# Substitutions in an antibody Fv against an XRE-type helix-turn-helix protein

The target is a predicted DNA-binding protein from Alphaproteobacteria with an XRE-type helix-turn-helix domain.

Target sequence: MVETESVSYTNDTAFHALGLEDADEMVVRADLMRAIGQIIATRGLTQSQAGALMGLDQPRVSDLVQGRISRFSTDRLLRALRDLGQDVNIRVTPAAGQEKGTIRVAS

Starting antibody: VH: QVQLQESGPGLVKPSETLSLTCTVSGGFGSEYIWSWVRQPPGKGLEWIGYIYVDGSTYYNPSLKSRLTISVDMSKSQFSLTLSSATAADTAVYYCARREDTPDRMHFDYWGQGTLVTVSS VL: DIVMTQSPLSLPVTPGEPASISCRSSQSFSSSLLKKFYAWYLQKPGQSPQLLIYLVSKRFSGVPDRFSGSGSGTDFTLKISRVEAEDVGVYYCMQSLQVPYTFGQGTRLEIK

A model of the two together, with the target as the first chain:
Amino acid sequence: MVETESVSYTNDTAFHALGLEDADEMVVRADLMRAIGQIIATRGLTQSQAGALMGLDQPRVSDLVQGRISRFSTDRLLRALRDLGQDVNIRVTPAAGQEKGTIRVAS
Amino acid sequence: QVQLQESGPGLVKPSETLSLTCTVSGGFGSEYIWSWVRQPPGKGLEWIGYIYVDGSTYYNPSLKSRLTISVDMSKSQFSLTLSSATAADTAVYYCARREDTPDRMHFDYWGQGTLVTVSS
Amino acid sequence: DIVMTQSPLSLPVTPGEPASISCRSSQSFSSSLLKKFYAWYLQKPGQSPQLLIYLVSKRFSGVPDRFSGSGSGTDFTLKISRVEAEDVGVYYCMQSLQVPYTFGQGTRLEIK
């Protein structure tokens, strides 16, 4: 029997709890999509206006805001953040005491 | 240079499945969006739907229940099927390309078109 | 669906004279950002459509400067300053803001 957690953060945890491959990567996409949604809301943009900035038609923006992670690549989400006027910084550091590192969005 | 070419049967019987393929040369990657548009004889243009190479599709709601668009990366092709064909589906079918970037919310390249007739 | 309504539907023009085609959308494109979703196409006789104007007013590569686009809100216009014989065909406006993408009915431009 597999238990899953549910909450916006726990969607990320649900990926790990189910043992899905590339769970870190799915969490990253979910976090990037959440950040985009927050920027849209903070700037008071309609979905159509946000789409004009990101080069997305309205149903694509709706899918992004609803968190449909299977419809967006990490690359596309990084481009969308740049289109919304964000600098994206990637920091790589040695993984402490483990053979495989993790990938995450810093808060 | 980019070239798009439609292929498939020109005659389809009513109630059968209309099936077309668009073959792309000159770049078939994730930076593009691949679309189908049709034009009944003597009439205007009707957008059918599009597909990203990751398989994500967006369909005209009027056709959605009968429509499938798919992609084959290994052959640089994307395809259209429209089940339960009727005479109203008789049209010239075009494939078309759009770049997946801001300021490019339009079709920059089109195929030459292929007529599909739905008739007994 | 966003309805795109063109006028006139038939446009006979004497060579060398100007031509103007109107397109009205059922939904406002009042924000300057929404201009990105607006384009004009020409379909010459026996050919597939080709892009003329995007972003309301930007000419696509290779399009002569006698073509110009303008508009805002719901009303958009394509102008040809001096019609030439090669301009014959059907002109379509299009919106790509919402699914389904929709075209106007077409304006058939003819000589004479």
């Amino acid at each position: 029997m597999v238990e899953t957690e549910s909450v916006s953060y726990t969607n990320d945890t649900a990926f790990h709890a189910l043992g899905l491959e590339d769970a870190d990567e799915m969490v990253v996409r979910a976090d990037l999509m959440r950040a985009i949604g927050q920027i849209i809301a903070t700037r008071g943009l309609t979905q159509s206006q946000a789409g004009a900035l990101m080069g997305l038609d309205q149903p694509r923006v709706s899918d992004l805001v609803q968190g449909r992670i299977s419809r967006f690549s990490t690359d596309r989400l990084l481009r969308a953040l740049r289109d919304l006027g964000q600098d994206v910084n990637i920091r790589v550091t040695p993984a402490a005491g483990q053979e495989k590192g993790t990938i995450r969005v810093a808060s | 240079q980019v070239q798009l070419q439609e292929s498939g049967p020109g005659l389809v019987k009513p109630s059968e499945t209309l099936s077309l393929t668009c073959t792309v040369s000159g770049g078939f990657g994730s930076e593009y969006i691949w679309s189908w548009v049709r034009q009944p004889p003597g009439k205007g243009l009707e957008w059918i739907g599009y597909i990203y190479v990751d398989g994500s599709t967006y369909y005209n709601p009027s056709l959605k229940s009968r429509l499938t668009i798919s992609v084959d990366m290994s052959k640089s092709q994307f395809s259209l099927t429209l089940s339960s064909a009727t005479a109203a589906d008789t049209a010239v079918y075009y494939c078309a390309r759009r770049e997946d970037t801001p300021d490019r919310m339009h079709f920059d390249y089109w195929g030459q078109g292929t007529l599909v007739t739905v008739s007994s | 669906d966003i309805v795109m309504t063109q006028s006139p539907l038939s446009l006979p023009v004497t060579p060398g004279e100007p031509a103007s085609i109107s397109c009205r959308s059922s939904q406002s494109f009042s924000s300057s950002l929404l201009k990105k979703f607006y384009a004009w196409y020409l379909q010459k006789p026996g050919q597939s459509p080709q892009l003329l104007i995007y972003l309301v007013s930007k000419r696509f590569s290779g399009v002569p400067d006698r073509f110009s686009g303008s508009g805002s809100g719901t009303d958009f216009t394509l102008k040809i300053s001096r019609v030439e014989a090669e301009d014959v065909g059907v002109y379509y406006c299009m919106q790509s803001l919402q699914v389904p993408y929709t075209f106007g009915q077409g304006t058939r431009l003819e000589i004479k």

The site centers on the target's Gly55–Leu56–Asp57 loop. Flanking helices present Ser48, Gln49, Ala52 and Leu53 on one side, and Pro59, Arg60, Asp63, Arg71 and Arg76 on the other. Numbering is sequential along each chain. All structures and binding effects here are computed, not measured.

1. Light-chain Leu34Gln ranks worse than the starting design. This CDR-L1 leucine rests against target Ser48, whereas glutamine finds no steady partner, and light-chain Leu97 also loses touch with Ser48. A polar amide seems a poor replacement for nonpolar packing here.

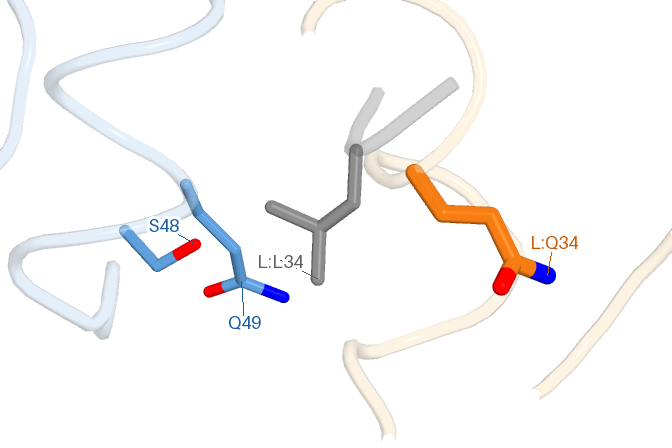
Light-chain Leu34Gln beside target Ser48 and Gln49, with the old side chain gray, the new one orange and target residues blue. Throughout, dashed lines are the polar contacts of just the one model drawn; some don't hold up in repeat predictions, and the text doesn't count them.

2. With heavy-chain Tyr32Asp and light-chain Ser32Lys, the modelled interface deteriorates. Neither position contacts the target steadily, before or after. Heavy-chain Glu31 gains a salt bridge to target Arg79, while heavy-chain Pro102 leaves target Met54. The effect may be indirect; the contacts offer no clear explanation.

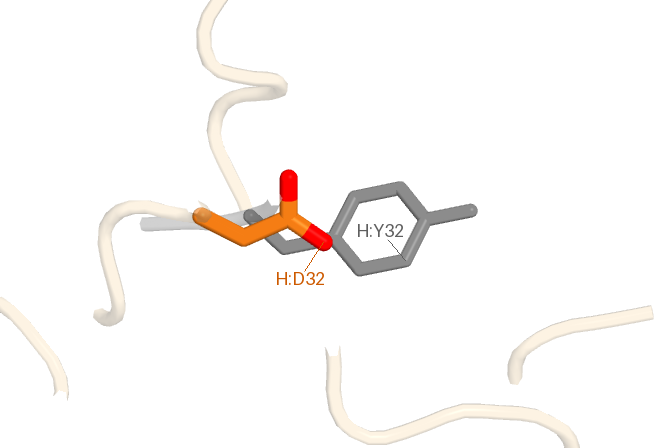
Heavy-chain Tyr32Asp, with no target residue near enough to draw.

3. Heavy-chain Met105Arg is expected to help, and this becomes the best design so far. In CDR-H3, methionine lies along the target's Gly55–Asp57 loop. Arginine forms a salt bridge with Asp57 and a hydrogen bond to the Leu56 backbone, probably a closer match for this acidic loop. Heavy-chain Asp54, Ser56 and Tyr58 also gain polar contacts with target Arg60, although light-chain Lys36 releases target Ala52. Arg105 is carried forward.

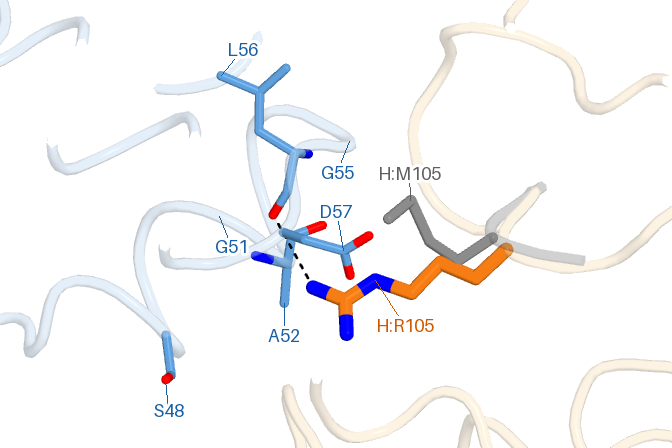
Heavy-chain Met105Arg near target Gly55, Leu56 and Asp57.

4. Heavy-chain Asp54Glu and Asp100Arg together rank far worse than the best design so far, and the antibody can no longer be placed reliably. Asp54 normally pairs with target Arg60, and Asp100 with target Arg76. Glutamate preserves its charge, whereas Arg100 would face another arginine, making repulsion the likelier, though untested, cause.

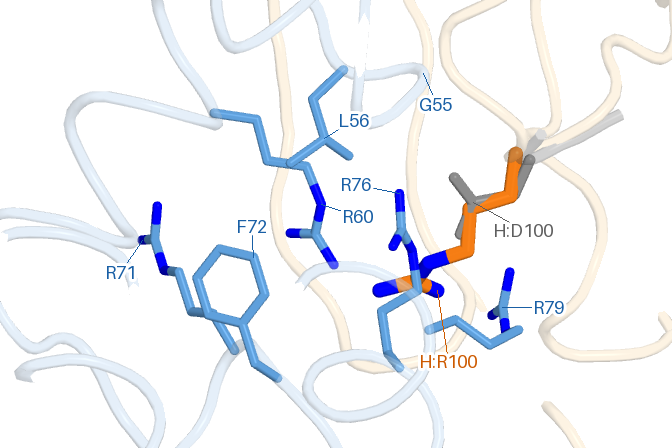
Heavy-chain Asp100Arg overlaid on the earlier pose, near target Arg76 and Arg79.

5. Combining light-chain Phe37Leu and Val99Asn is expected to hurt badly, leaving the binding mode uncertain. Phe37 covers target Ala52, and Val99 in CDR-L3 sits against target Asp57 and Pro59. Shrinking the first and making the second polar could each weaken this packing.

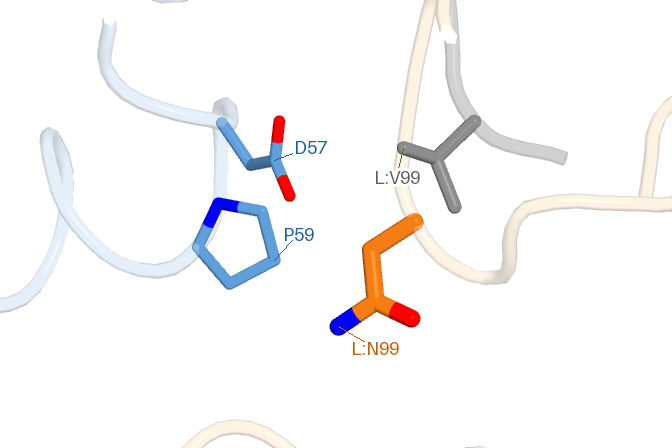
Light-chain Val99Asn near target Asp57 and Pro59.

6. Light-chain Val99Glu alone ranks far worse and yields no dependable pose. It replaces a compact nonpolar contact with a negative charge beside target Asp57. Together with the asparagine variant, this suggests that the position prefers a hydrophobic side chain.

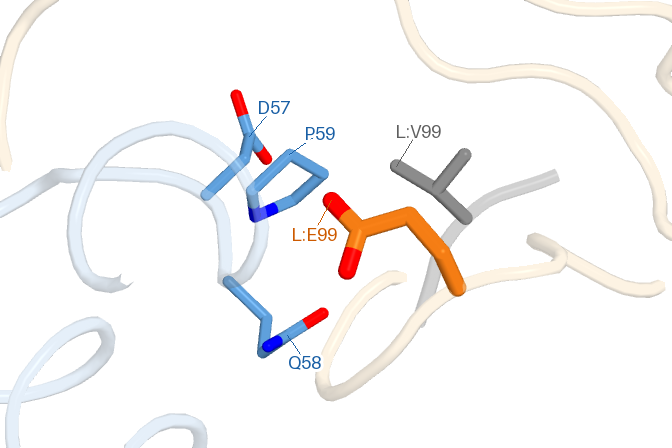
Light-chain Val99Glu near target Asp57, Gln58 and Pro59.

7. Under heavy-chain Ser56Asn and Arg105Val, the modelled interface deteriorates sharply and the antibody docks differently. Ser56 contacts target Arg60 and Arg71, while Asn56 instead meets target Asp63 and Arg68. Val105 only grazes target Asp57, without arginine's salt bridge or backbone hydrogen bond. Losing that anchor may contribute to the shift.

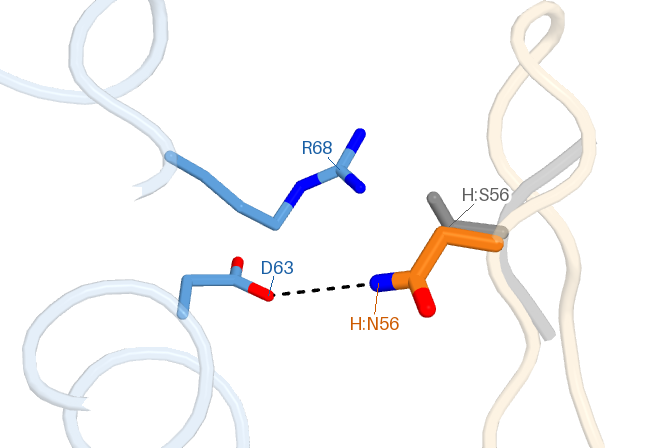
Heavy-chain Ser56Asn near target Asp63 and Arg68, with the old antibody overlaid on the new pose.

8. Heavy-chain Tyr58Val with Asp100Thr ranks far worse, with no trustworthy placement. Tyr58 in CDR-H2 lies over target Pro59 and Arg60 and hydrogen-bonds to Arg60 and Asp63. Valine lacks both the reach and the hydroxyl, and threonine cannot form a salt bridge with target Arg76. Either loss could matter.

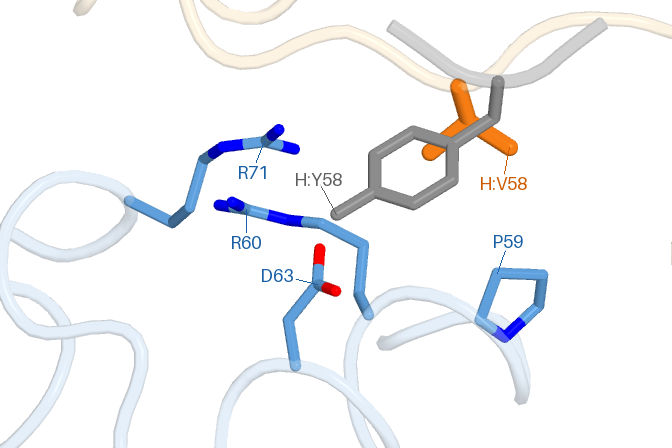
Heavy-chain Tyr58Val near target Pro59, Arg60, Asp63 and Arg71.

9. Heavy-chain Tyr52Asp plus light-chain Leu34Gln is expected to hurt greatly, and no convincing pose emerges. Tyr52 both packs against and hydrogen-bonds to target Arg60. Aspartate offers a complementary charge but may be too short to replace the ring. Gln34, already unfavorable alone, removes the leucine lying against target Ser48 and Gln49.

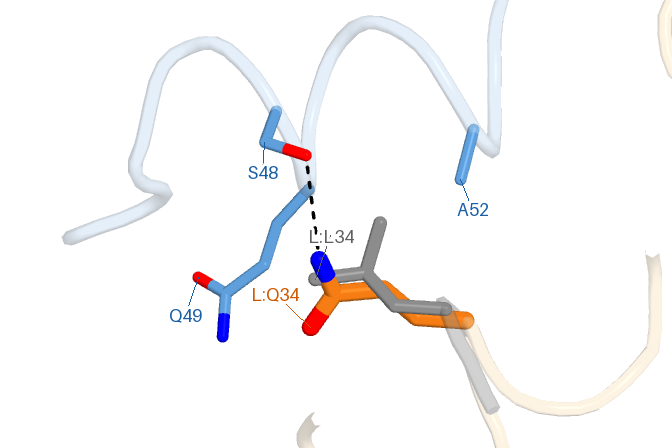
Light-chain Leu34Gln near target Ser48, Gln49 and Ala52.

10. Light-chain Leu34Phe and Phe37Tyr make the modelled interface deteriorate. Phe34 keeps the contacts with target Ser48 and Gln49, and Tyr37 adds a hydrogen bond to the target's Ala52 backbone. Elsewhere, heavy-chain Arg105 gains target Gly51 and heavy-chain Pro102 loses target Asp83. These contacts do not readily explain the decline, but they show that added hydrogen bonds guarantee no gain.

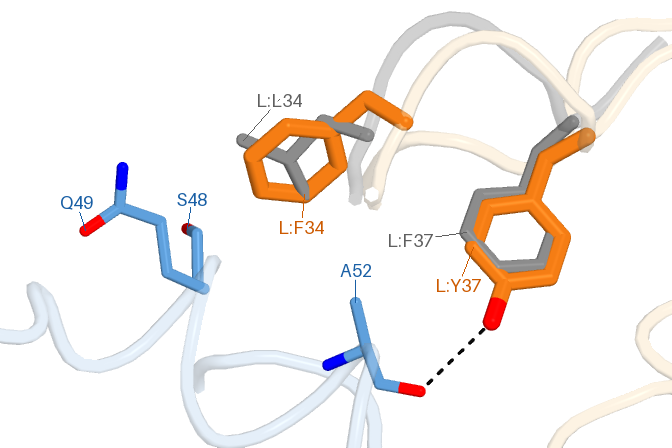
Light-chain Leu34Phe and Phe37Tyr near target Ser48, Gln49 and Ala52.

11. Heavy-chain Asp100Tyr by itself ranks far worse, and the pose becomes uncertain. A bulky neutral ring replaces the carboxylate paired with target Arg76. Arginine and threonine here also accompany steep declines, so the small acidic side chain appears important.

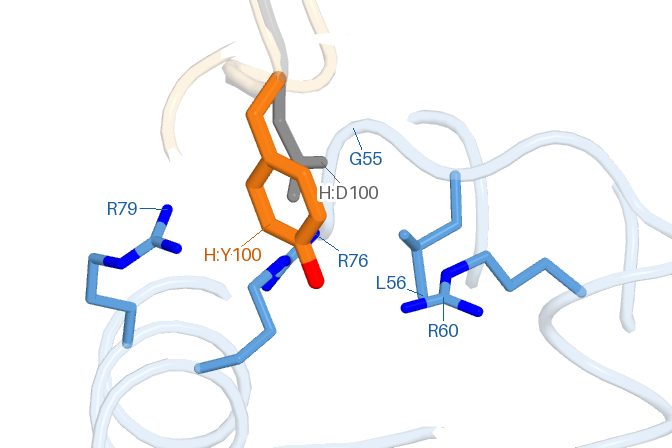
Heavy-chain Asp100Tyr overlaid on the earlier pose, near target Arg76 and Arg79.

12. Pairing heavy-chain Tyr58Val with Arg105Lys is expected to hurt severely, again leaving no reliable pose. Valine removes the ring spanning target Pro59, Arg60 and Asp63. Lysine retains a positive charge for target Asp57, but lacks the broad guanidinium group that also reaches the target's Leu56 backbone. Their separate effects remain unknown.

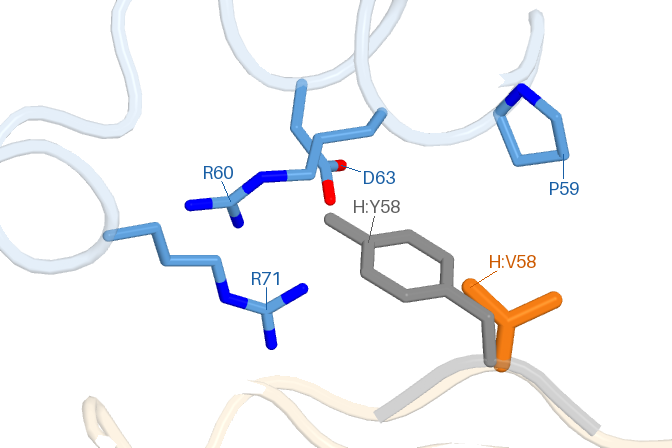
Heavy-chain Tyr58Val overlaid on the earlier pose, near target Pro59, Arg60 and Asp63.

13. With heavy-chain Asp54Asn and Pro102Tyr, the design ranks far worse and its placement is unresolved. Asparagine removes the charge that pairs with target Arg60. Pro102 nestles against target Leu53, Met54, Gly55 and Asp83, where tyrosine might crowd the surface or alter the shape of CDR-H3.

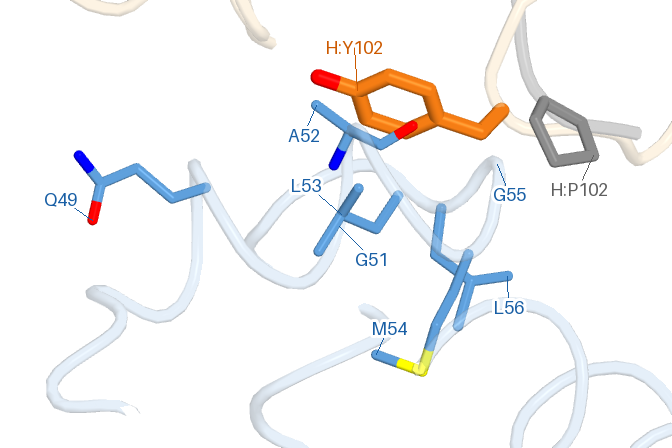
Heavy-chain Pro102Tyr overlaid on the earlier pose, near target Leu53, Met54 and Gly55.

14. Heavy-chain Tyr52Phe and light-chain Tyr101Phe cause the modelled interface to deteriorate so much that no pose is dependable. Both rings remain, but the hydroxyls available to bond with target Arg60 and Asp57, respectively, are gone. Those charged residues probably need polar partners as well as packing.

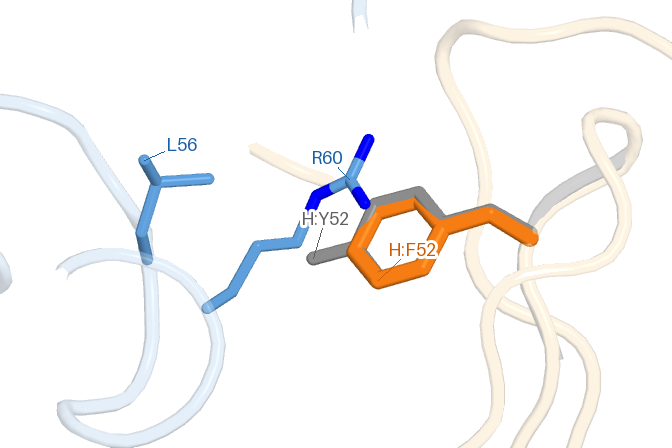
Heavy-chain Tyr52Phe overlaid on the earlier pose, near target Leu56 and Arg60.

15. Light-chain Ser96His ranks far worse. Both serine and histidine only brush target Asp57, so direct contacts explain little. Heavy-chain Pro102 loses target Leu53, and light-chain Leu33 loses Leu53 and Gln49, suggesting that the larger side chain disturbs neighboring loops.

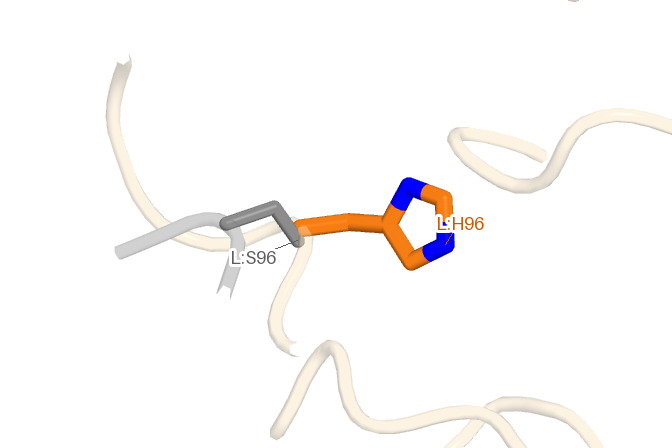
Light-chain Ser96His, with no target residue within drawing range.

16. Heavy-chain Tyr52Phe alongside light-chain Phe37Tyr is expected to hurt substantially. Phe52 still lies against target Arg60 but loses the hydrogen bond, while Tyr37 gains one to the target's Ala52 backbone. The new bond apparently does not compensate, though neither substitution is tested alone.

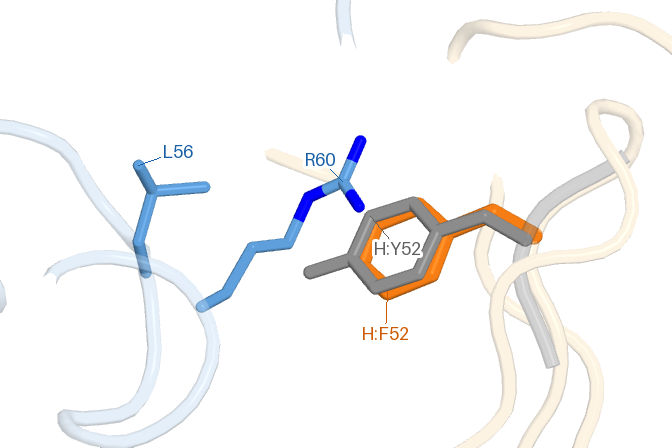
Heavy-chain Tyr52Phe near target Leu56 and Arg60.

17. With heavy-chain Asp54Glu and light-chain Leu34Met, the modelled interface improves, and both are kept. The longer glutamate preserves the salt bridge to target Arg60 and also reaches target Arg71. Flexible, nonpolar methionine maintains packing against target Ser48 and Gln49. Heavy-chain Arg105 adds a hydrogen bond to the target's Gly51 backbone. The credit cannot be divided, but the result points to Asp100Arg as the likely problem in design 4.

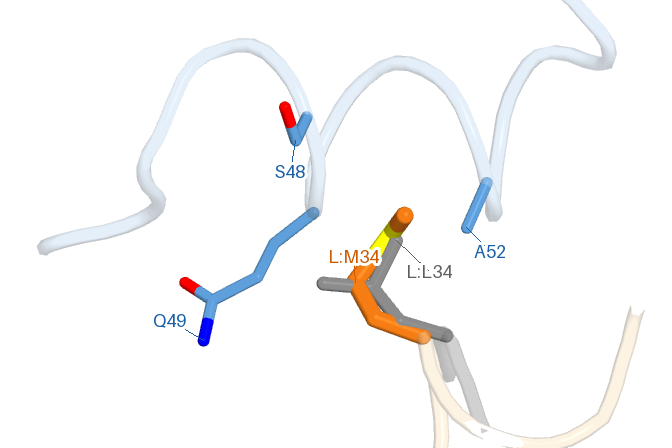
Light-chain Leu34Met near target Ser48, Gln49 and Ala52.

Design 17 is the best overall, carrying heavy-chain Asp54Glu and Met105Arg and light-chain Leu34Met. It ranks far better than the start, and its interface is predicted with confidence.

Final antibody: VH: QVQLQESGPGLVKPSETLSLTCTVSGGFGSEYIWSWVRQPPGKGLEWIGYIYVEGSTYYNPSLKSRLTISVDMSKSQFSLTLSSATAADTAVYYCARREDTPDRRHFDYWGQGTLVTVSS VL: DIVMTQSPLSLPVTPGEPASISCRSSQSFSSSLMKKFYAWYLQKPGQSPQLLIYLVSKRFSGVPDRFSGSGSGTDFTLKISRVEAEDVGVYYCMQSLQVPYTFGQGTRLEIK

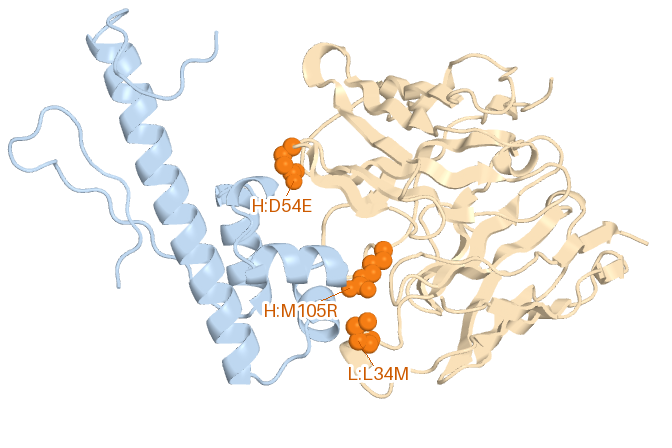
The final complex, with the target pale blue, the antibody pale orange and the substituted side chains as orange spheres.

Against this target, the predictions favor matching each charged patch. Target Asp57 and its loop take heavy-chain Arg98 and Arg105, with hydrogen bonds from heavy-chain Tyr50 and light-chain Tyr101. Target Arg60 suits an acidic residue at heavy-chain 54, surrounded by heavy-chain Tyr52, Ser56 and Tyr58. Target Arg76 calls for heavy-chain Asp100.

Around these anchors, the models prefer nonpolar packing: light-chain Met34 against target Ser48 and Gln49, light-chain Phe37 over target Ala52, light-chain Val99 beside target Pro59, and heavy-chain Pro102 against target Gly55.

The predictions discourage polar replacements at light-chain 34 and 99, extra bulk at light-chain 96, and loss of the heavy-chain Asp100 charge. Removing interface tyrosine hydroxyls or rings also looks costly, although that evidence comes only from paired substitutions.